# Variants of an antibody Fv against acyl carrier protein

The starting design is an antibody Fv whose heavy and light chains both rest on helices and loops of its target, acyl carrier protein. Structures and outcomes alike are computed, not measured: each effect reflects how a predicted interface is rated.

Target sequence: MKENILDDLIAFLYRETRGYEVVISEDTEIESDLGVTGDDGEELICKFAKIYNVDITNFYFTKYFYPESMTSYHSNDVKVLKVRDLLNAVKAGKLNDDIIGK

Starting design: VH: EVQLVESGGGLVQPGGSLRLSCAASGFTFSKYIMNWVRQAPGKGLEWVGEINKKANGYTTHYAESVKGRFTISRDDSKNSLYLQMNSLKTEDTAVYYCARESEEETDSNSFTYYFLPWGQGTTVTVSS VL: DIVMTQTPLSLSVTPGQPASISCKSSQSVLLNTGDYYLNWVLQKPGQSPQRLIYEASTRDSGVPDRFSGSGSGTDFTLKISRVEAEDVGVYYCMQDLLGFTFGQGTKLEIK

A model of the two together, with the target as the first chain:
């Protein structure tokens, strides 16, 4: 059986971000590399969760995406979300701080 | 009534430029991704490019056949979509349509995109 | 990048008879979620294109049940069980997985 969830996730990300010029890999950062703004981050993660049946009950959007109303406060405290983290969330069935960064 | 009306088509020589317009009415224009699609005489439909919403930074994407020569812009205050076409080639001869991109969640919790409504088209002829 | 190839490019059908249109994509439009990003669109004479089928087989709202879509992987088929006069026009398959790409179109005529 040949199944590549990463290829599927990459296609989803191309579809949602329209970032066809970017080469997406496991190390790609959702916000900084794909240009996903804070409000679009919520929409992207909600669609991701529906499509891949991932529990996001304990995912805190403001840790990973700035709200657009606060973009004038550039903070280096916003945590990085990578494609690898979404891949691991699909495998675990959930997306939370315990999954991200591992 | 939801409407899109294209204008600005005409006859132009190769290497020339032309600017197309699309006037939208009957819906909240600023909330939709807008597209240009063309159809060469006796040929099928070809996607030309898209422009995103203000909320998504007005980002644009183009078919490879027009990249670097065509520029899509919009003015949400005028409910208008634009296509600036430069360095025109004879193969750019076509009817040009503007189309609203709509999104729908499917029964399988997936998402599908479709173009509705479409304009009536404006004809561009590139001939020496 | 994904090329869509339709056959036939032209089809002449007696009213009441079936019609079948084939579409092949240059690469899979199926995700591991089981979703096909394959659509069928009809452009009637003098009208804007309208969607008939999405997800390879799901009829859009208001589309008669004589239209059906099927297929898997890279091979897709649109069938019309009994062609009617209002079915004339050009039929396109279209993928929406990676950008948007249309097939060449199939012109359906009544004769």
């Amino acid at each position: 059986m040949k199944e590549n969830i990463l290829d599927d996730l990459i296609a989803f990300l191309y579809r949602e971000t329209r970032g066809y010029e970017v080469v997406i890999s496991e190390d790609t950062e959702i916000e900084s590399d794909l240009g996903v703004t804070g409000d679009d981050g919520e929409e992207l993660i909600c669609k991701f969760a529906k499509i891949y049946n991932v529990d996001i009950t304990n995912f805190y959007f403001t840790k990973y995406f700035y709200p657009e109303s606060m973009t004038s406060y550039h903070s280096n405290d916003v945590k990085v979300l990578k494609v690898r983290d979404l891949l691991n969330a699909v495998k675990a069935g959930k997306l939370n701080d315990d999954i991200i960064g591992k | 009534e939801v409407q899109l009306v294209e204008s600005g088509g005409g006859l132009v020589q190769p290497g020339g430029s032309l600017r197309l317009s699309c006037a939208a009415s009957g819906f909240t224009f600023s909330k939709y991704i807008m597209n240009w699609v063309r159809q060469a005489p006796g040929k099928g439909l070809e996607w030309v490019g898209e422009i995103n919403k203000k909320a998504n930074g007005y980002t644009t994407h183009y078919a490879e056949s027009v990249k670097g020569r065509f520029t899509i812009s919009r003015d949400d205050s005028k409910n208008s979509l634009y296509l600036q076409m430069n360095s025109l080639k004879t193969e750019d001869t076509a009817v040009y349509y503007c189309a609203r991109e709509s999104e729908e969640e499917t029964d399988s919790n997936s998402f599908t995109y479709y173009f509705l409504p479409w304009g009536q088209g404006t004809t561009v002829t590139v001939s020496s | 990048d994904i090329v869509m190839t339709q056959t036939p490019l032209s089809l002449s059908v007696t009213p009441g008879q079936p019609a079948s249109i084939s579409c092949k994509s240059s690469q899979s439009v199926l995700l591991n979620t089981g979703d096909y990003y394959l659509n069928w669109v009809l452009q009637k004479p003098g009208q804007s294109p309208q969607r008939l089928i999405y997800e390879a087989s799901t009829r859009d709202s208001g589309v008669p049940d004589r239209f059906s879509g099927s297929g898997s992987g890279t091979d897709f088929t649109l069938k019309i069980s009994r062609v009617e006069a209002e079915d004339v026009g050009v039929y396109y398959c279209m993928q929406d997985l990676l950008g948007f790409t249309f097939g060449q179109g199939t012109k359906l005529e009544i004769k």

Numbering runs sequentially along each chain, and binder residues are marked heavy or light. Target Arg15 lies against heavy Tyr113 and light Tyr37 and forms a salt bridge with light Asp96, while target Arg18 pairs with heavy Glu50 and Glu101. In CDR-H3, heavy Glu103 and Glu105 pair with target Lys47 and Lys50, respectively, and heavy Phe111 covers target Lys47 and Ile51. The light chain also meets target Asp8, Ala11, Tyr14 and Tyr20. Each variant is built on and compared with the baseline, the best design so far.

## 1. Heavy Tyr113 to Phe, light Asn32 to Asp and light Tyr37 to Val

Predicted affinity following these mutations turns out lower, and the complex cannot be placed reliably. Heavy Phe113 lacks the hydroxyl for a hydrogen bond to target Glu16, light Asp32 puts a negative charge where Asn met target Asp8, and light Val37 removes a ring from beside target Arg15. Any of these could contribute.

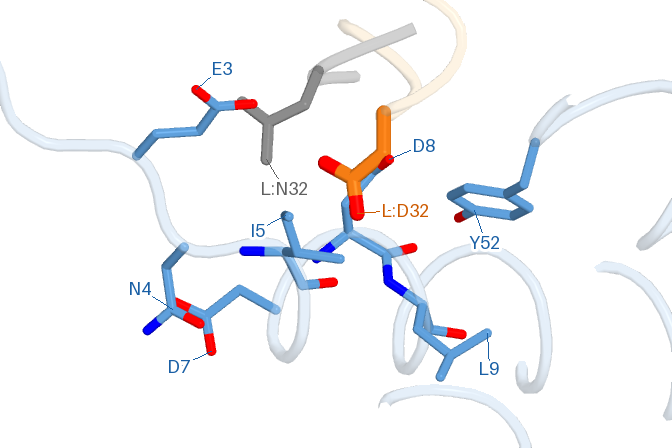
Light Asn32 to Asp is overlaid on the baseline pose near target Asn4 and Asp8, with the old side chain gray, the new one orange and target residues blue. In every panel, a dashed line is a polar contact in that particular model; a bond that most other predictions lack is treated as absent in the text.

## 2. Heavy Tyr113 to Asp

With heavy Asp113, modelled affinity is greatly diminished versus the baseline. Tyr lies against target Arg15 and hydrogen bonds to target Glu16. The variant has no dependable pose, but Asp probably forfeits that packing and repels the glutamate.

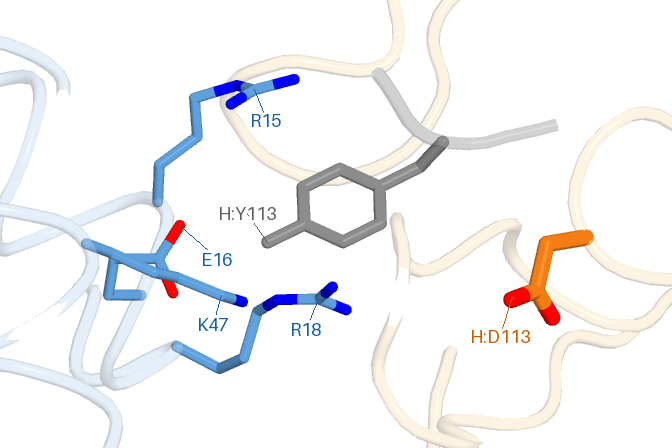
Heavy Tyr113 to Asp is overlaid on the baseline pose beside target Arg15 and Glu16.

## 3. Light Tyr37 to Leu

Light Leu37 is a probable impairment on this target, and a large one. The prediction settles on no clear arrangement. A flat aromatic ring may support the guanidinium group of target Arg15 better than a branched aliphatic side chain can.

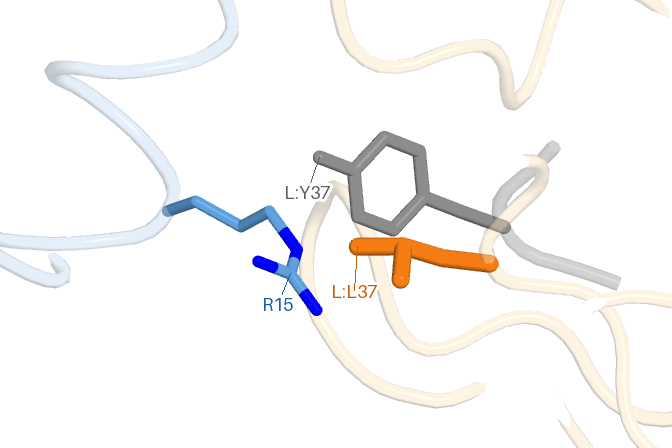
Light Tyr37 to Leu is overlaid on the baseline pose beside target Arg15.

## 4. Light Asn32 to Glu

The computed effect of light Glu32 on affinity is strongly detrimental. Asn hydrogen bonds to the backbone of target Asn4 and sits against target Asp8. The new geometry is uncertain, although repulsion from that aspartate would fit both acidic replacements tried here.

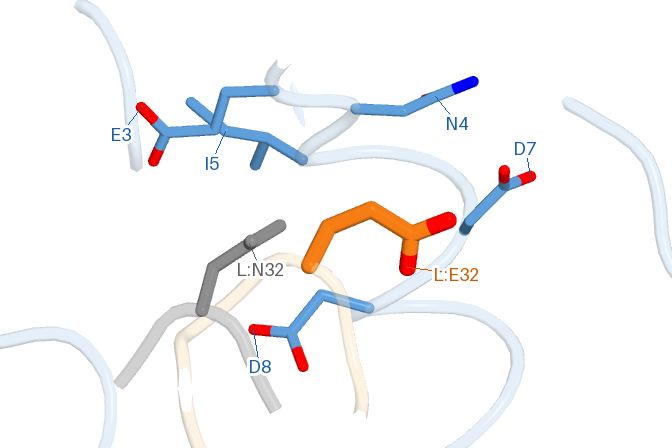
Light Asn32 to Glu is overlaid on the baseline pose near target Asn4, Asp7 and Asp8.

## 5. Light Gly99 to Ile

Predicted affinity with light Ile99 comes out lower. The glycine backbone hydrogen bonds to target Tyr20. A bulky, branched residue may hinder that approach or strain the loop, though there is no trustworthy pose to confirm either.

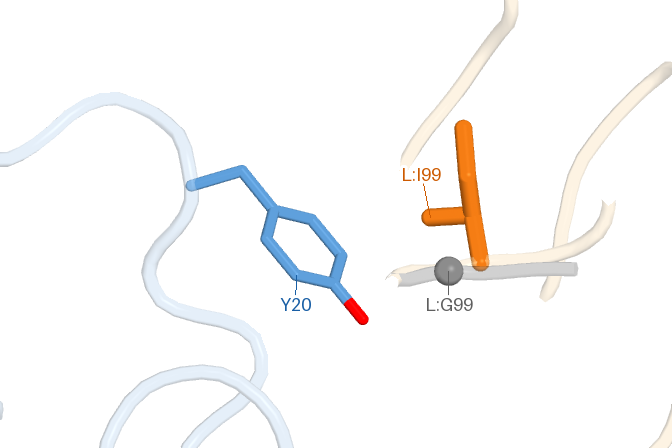
Light Gly99 to Ile is shown with target Tyr20.

## 6. Heavy Glu101 to His

Heavy His101 leaves expected affinity far below the baseline. Glu forms a salt bridge with target Arg18, which a mostly neutral histidine cannot reproduce. That loss is the likely cause, although the variant's placement is unresolved.

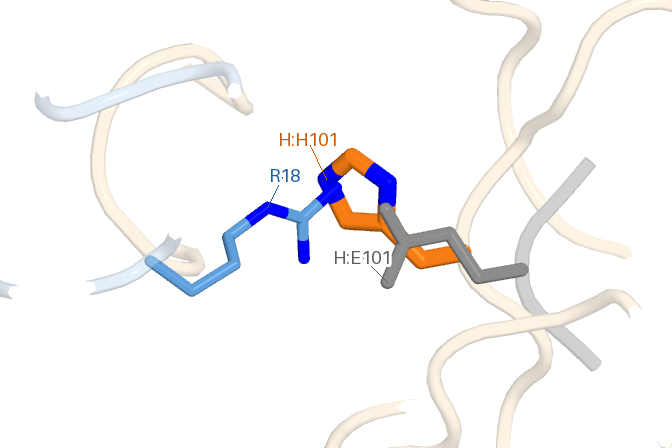
Heavy Glu101 to His is overlaid on the baseline pose beside target Arg18.

## 7. Heavy Asn56 to Arg

Heavy Arg56 is a probable improvement, by a wide margin. Asn in this CDR-H2 position only grazes target Asp40. Arg lies against that residue, forms a salt bridge with it and hydrogen bonds to the backbone of target Glu16, so its length and charge appear to suit this acidic patch. Elsewhere, heavy Ala55 meets target Glu68, and heavy Glu103 is no longer close to the like charge of target Glu16. This variant becomes the baseline.

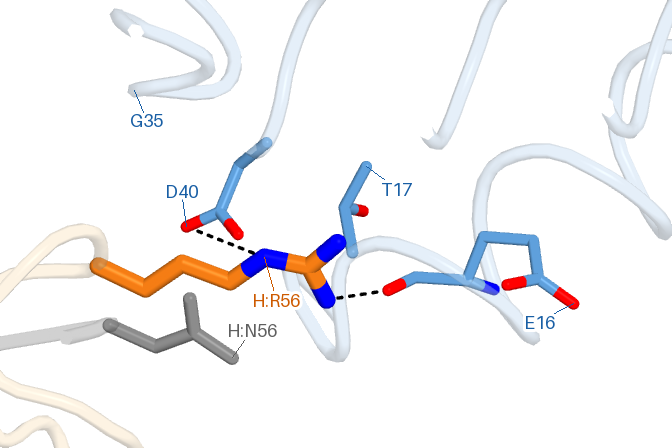
Heavy Asn56 to Arg is shown with target Glu16, Thr17, Gly35 and Asp40.

## 8. Heavy Ala55 to Ser

No appreciable effect on affinity is expected from heavy Ser55. Ala rests against target Glu68, whereas Ser only brushes target Asp40 and Glu68, suggesting that this packing matters little. The baseline keeps Ala.

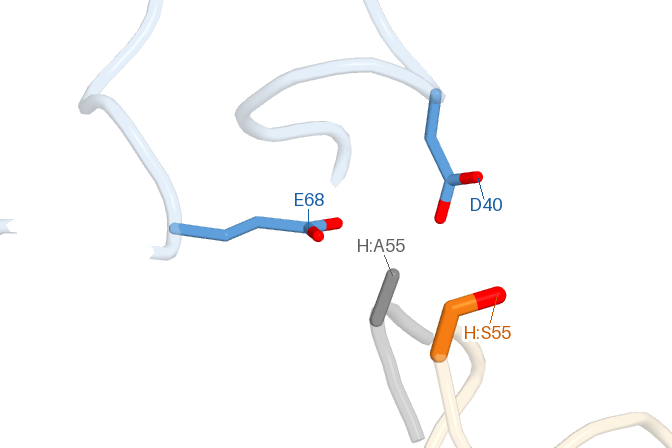
Heavy Ala55 to Ser is shown with target Asp40 and Glu68.

## 9. Light Leu98 to Phe

Modelled affinity with light Phe98 turns out much lower. In the baseline, Leu makes only glancing contact with target Tyr14, Arg15 and Tyr20. Phe presses against target Ala11 and Tyr14, and heavy His61 gains a hydrogen bond to target Glu21. However, heavy Ala55 leaves target Glu68, and light Asp96 loses its salt bridge to target Arg15. The broken charge pair plausibly outweighs the added packing.

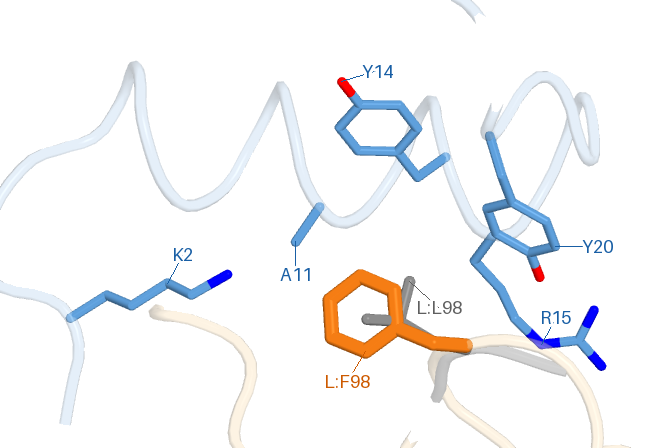
Light Leu98 to Phe is shown with target Ala11, Tyr14, Arg15 and Tyr20.

## 10. Heavy Arg56 to Trp, heavy Asn109 to Phe and heavy Tyr113 to Gln

With these mutations, predicted affinity is sharply diminished versus the baseline, and no reliable complex emerges. Heavy Trp56 cannot form the salt bridge to target Asp40, and heavy Gln113 has no ring to lay against target Arg15. Heavy Asn109 only skims target Lys50 and Ile51 in the baseline. The individual costs cannot be separated.

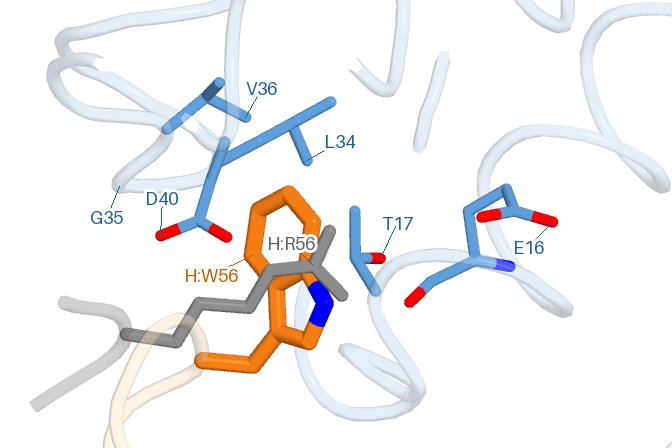
Heavy Arg56 to Trp is shown with target Glu16, Thr17 and Asp40.

## 11. Heavy Glu105 to Val, heavy Tyr113 to Phe and light Leu98 to Glu

This combination is a probable impairment, and a severe one. Heavy Val105 gives up the salt bridge to target Lys50. Heavy Phe113 lies against target Arg15 and Glu16 but lacks the hydrogen bonds that Tyr makes to target Glu16 and Lys47. Light Glu98 hardly reaches target Tyr20. The lost polar contacts may together explain the decline.

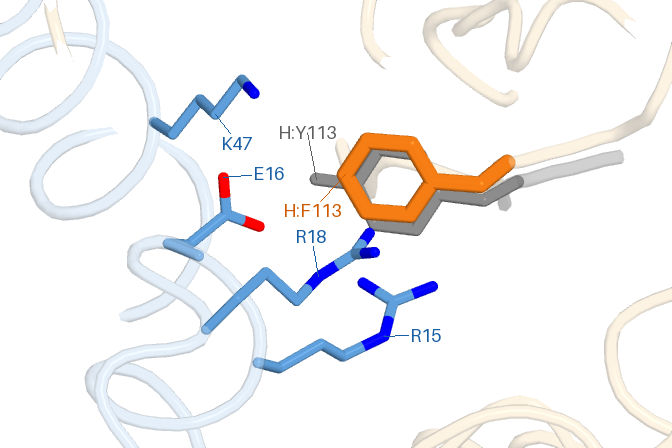
Heavy Tyr113 to Phe is shown with target Arg15, Glu16 and Lys47.

## 12. Heavy Leu116 to Asp

Essentially no effect on affinity is expected from heavy Asp116. Neither side chain holds a lasting contact with the target. Light Asn32 gains packing with target Asn4, while heavy Ala55 loses it with target Glu68. The baseline stands.

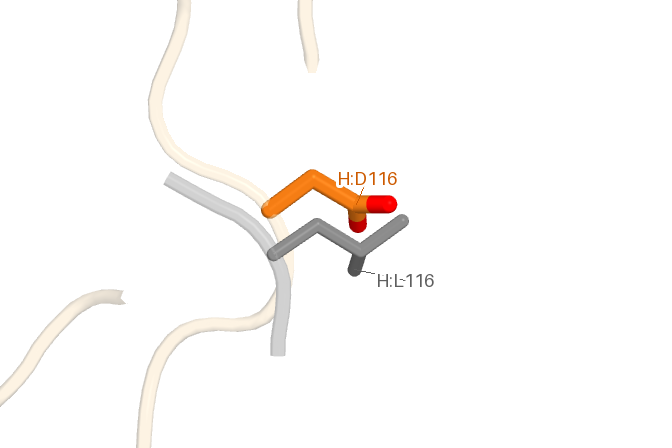
Heavy Leu116 to Asp is shown, with no target residue close enough to draw.

## 13. Light Leu30 to Glu

Computed affinity with light Glu30 turns out higher. Neither residue at this CDR-L1 position engages the target consistently. Nearby, light Asn32 gains a hydrogen bond to target Asp8, while heavy Ala55 parts from target Glu68. The benefit may be indirect, and the contacts do not establish its cause. The mutation is carried forward.

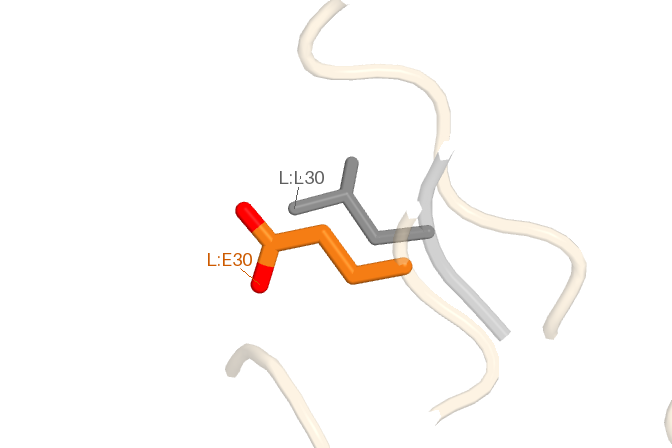
Light Leu30 to Glu is shown, with no target residue within drawing range.

## 14. Light Leu97 to Tyr

With light Tyr97, expected affinity is diminished versus the baseline. Leu is in marginal contact with target Ala11 and Arg15. Tyr settles against the alanine, and light Tyr37 gains a hydrogen bond to the arginine. However, light Asn32 and Thr33 lose hydrogen bonds to target Asp8, and light Asp96 loses its backbone bond to target Arg15. The larger ring seems to unsettle its neighbours in this background.

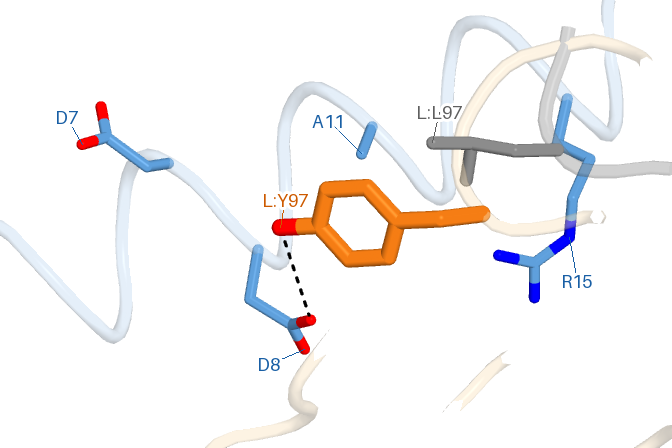
Light Leu97 to Tyr is shown with target Asp8, Ala11 and Arg15.

## 15. Heavy Ala55 to Ser, heavy Leu116 to Asp and light Leu97 to Tyr

Together, these mutations are a probable improvement. Heavy Ser55 now hydrogen bonds to target Asp40, which Ala scarcely reaches. Light Tyr97 rests on target Ala11 and hydrogen bonds to target Lys2 and, through its backbone, to target Arg15. Heavy Asp116 still has no steady partner. Light Asn32 shifts some contact from target Asp8 to Ile51, and heavy Tyr113 and light Leu31 gain packing with target Glu16 and Phe12, respectively.

None of these mutations helps alone, although the heavy ones were tested on an earlier baseline. The gain therefore appears to depend on context, and all three are carried forward.

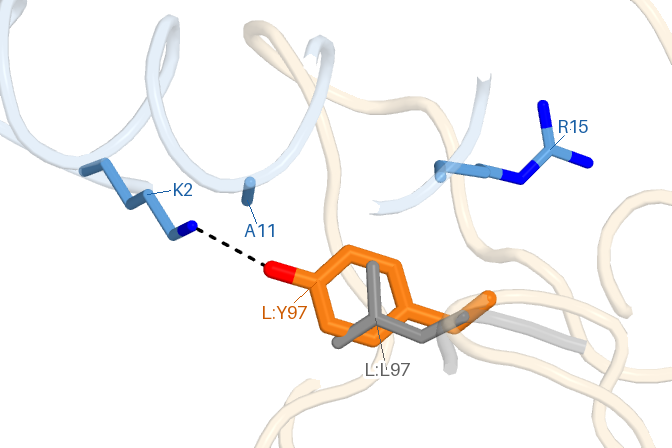
Light Leu97 to Tyr is shown with target Lys2, Ala11 and Arg15.

## 16. Heavy Glu103 to Lys

The predicted effect of heavy Lys103 on affinity is strongly detrimental. Glu pairs with target Lys47 while lying near target Glu43; Lys reverses this, pairing with the glutamate and approaching the lysine. Heavy Tyr113, light Leu31 and light Asn32 also lose some packing. Target Lys47 appears to be the more valuable partner.

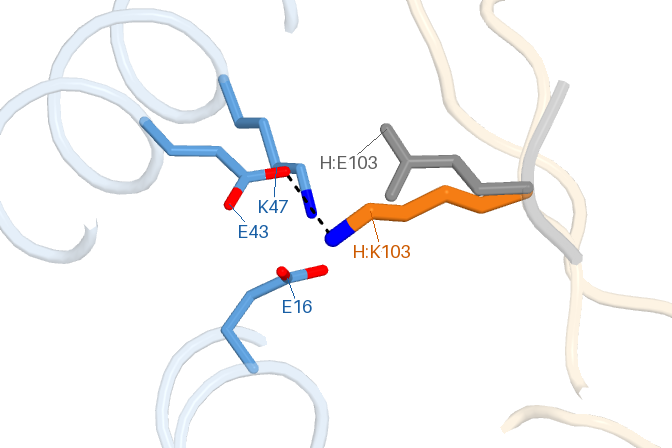
Heavy Glu103 to Lys is shown with target Glu16, Glu43 and Lys47.

## 17. Heavy Ser55 to Thr, light Tyr37 to Leu and light Asp96 to Glu

Modelled affinity following these mutations turns out much lower. Local contacts explain little: heavy Thr55 keeps the hydrogen bond to target Asp40, and light Leu37 and Glu96 preserve the interactions with target Arg15. Packing elsewhere is both gained and lost. Light Leu37 is a suspect, given its effect alone in variant 3, but is not isolated here.

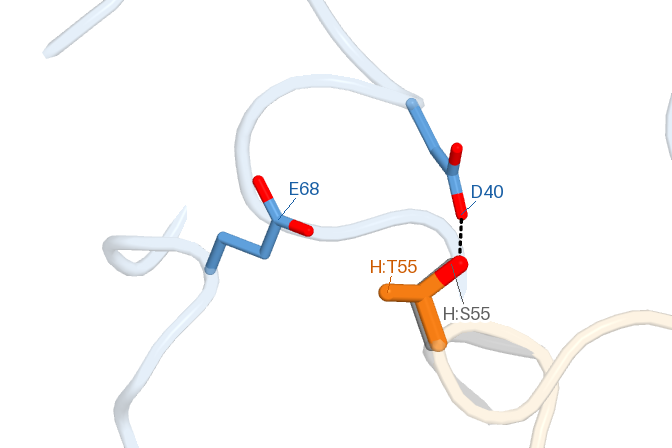
Heavy Ser55 to Thr is shown with target Asp40 and Glu68.

## The resulting design and the target's preferences

Variant 15 is the best overall, with predicted binding far better than that of the start. It carries heavy Ala55 to Ser, Asn56 to Arg and Leu116 to Asp, with light Leu30 to Glu and Leu97 to Tyr, and its interface is modelled with confidence.

Final design: VH: EVQLVESGGGLVQPGGSLRLSCAASGFTFSKYIMNWVRQAPGKGLEWVGEINKKSRGYTTHYAESVKGRFTISRDDSKNSLYLQMNSLKTEDTAVYYCARESEEETDSNSFTYYFDPWGQGTTVTVSS VL: DIVMTQTPLSLSVTPGQPASISCKSSQSVELNTGDYYLNWVLQKPGQSPQRLIYEASTRDSGVPDRFSGSGSGTDFTLKISRVEAEDVGVYYCMQDYLGFTFGQGTKLEIK

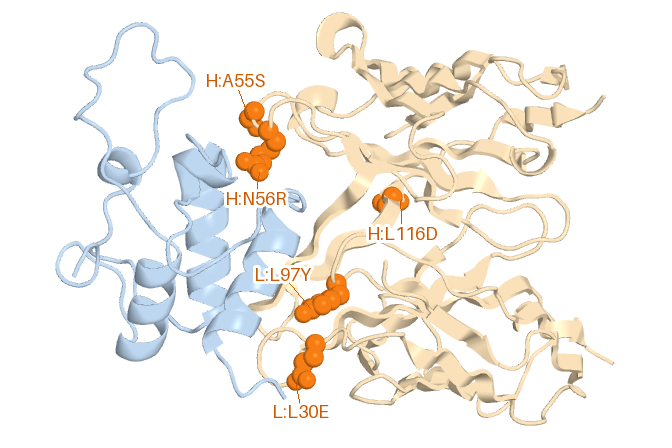
The final complex shows the target in pale blue and the binder in pale orange, with side chains that differ from the start as orange spheres.

The predictions favor a binder that matches charge patch by patch. Acidic side chains at heavy 50 and 101 meet target Arg18, and those at heavy 103 and 105 meet target Lys47 and Lys50. Target Asp40 calls for cations and hydrogen bond donors, supplied by heavy Lys53, Ser55 and Arg56, the last giving the largest gain from a single mutation. Around target Arg15, the favored setting combines light Asp96 with the rings of light Tyr37 and heavy Tyr113. Light Glu30 helps without steady contact, whereas light Tyr97 is favored only in combination.

The predictions argue against acids at light 32, near target Asp8, against added bulk at light 98 or 99, and against replacing the tyrosines beside target Arg15 or the glutamates at heavy 101 and 103. Extra packing appears worthwhile only when the main salt bridges and hydrogen bonds survive it.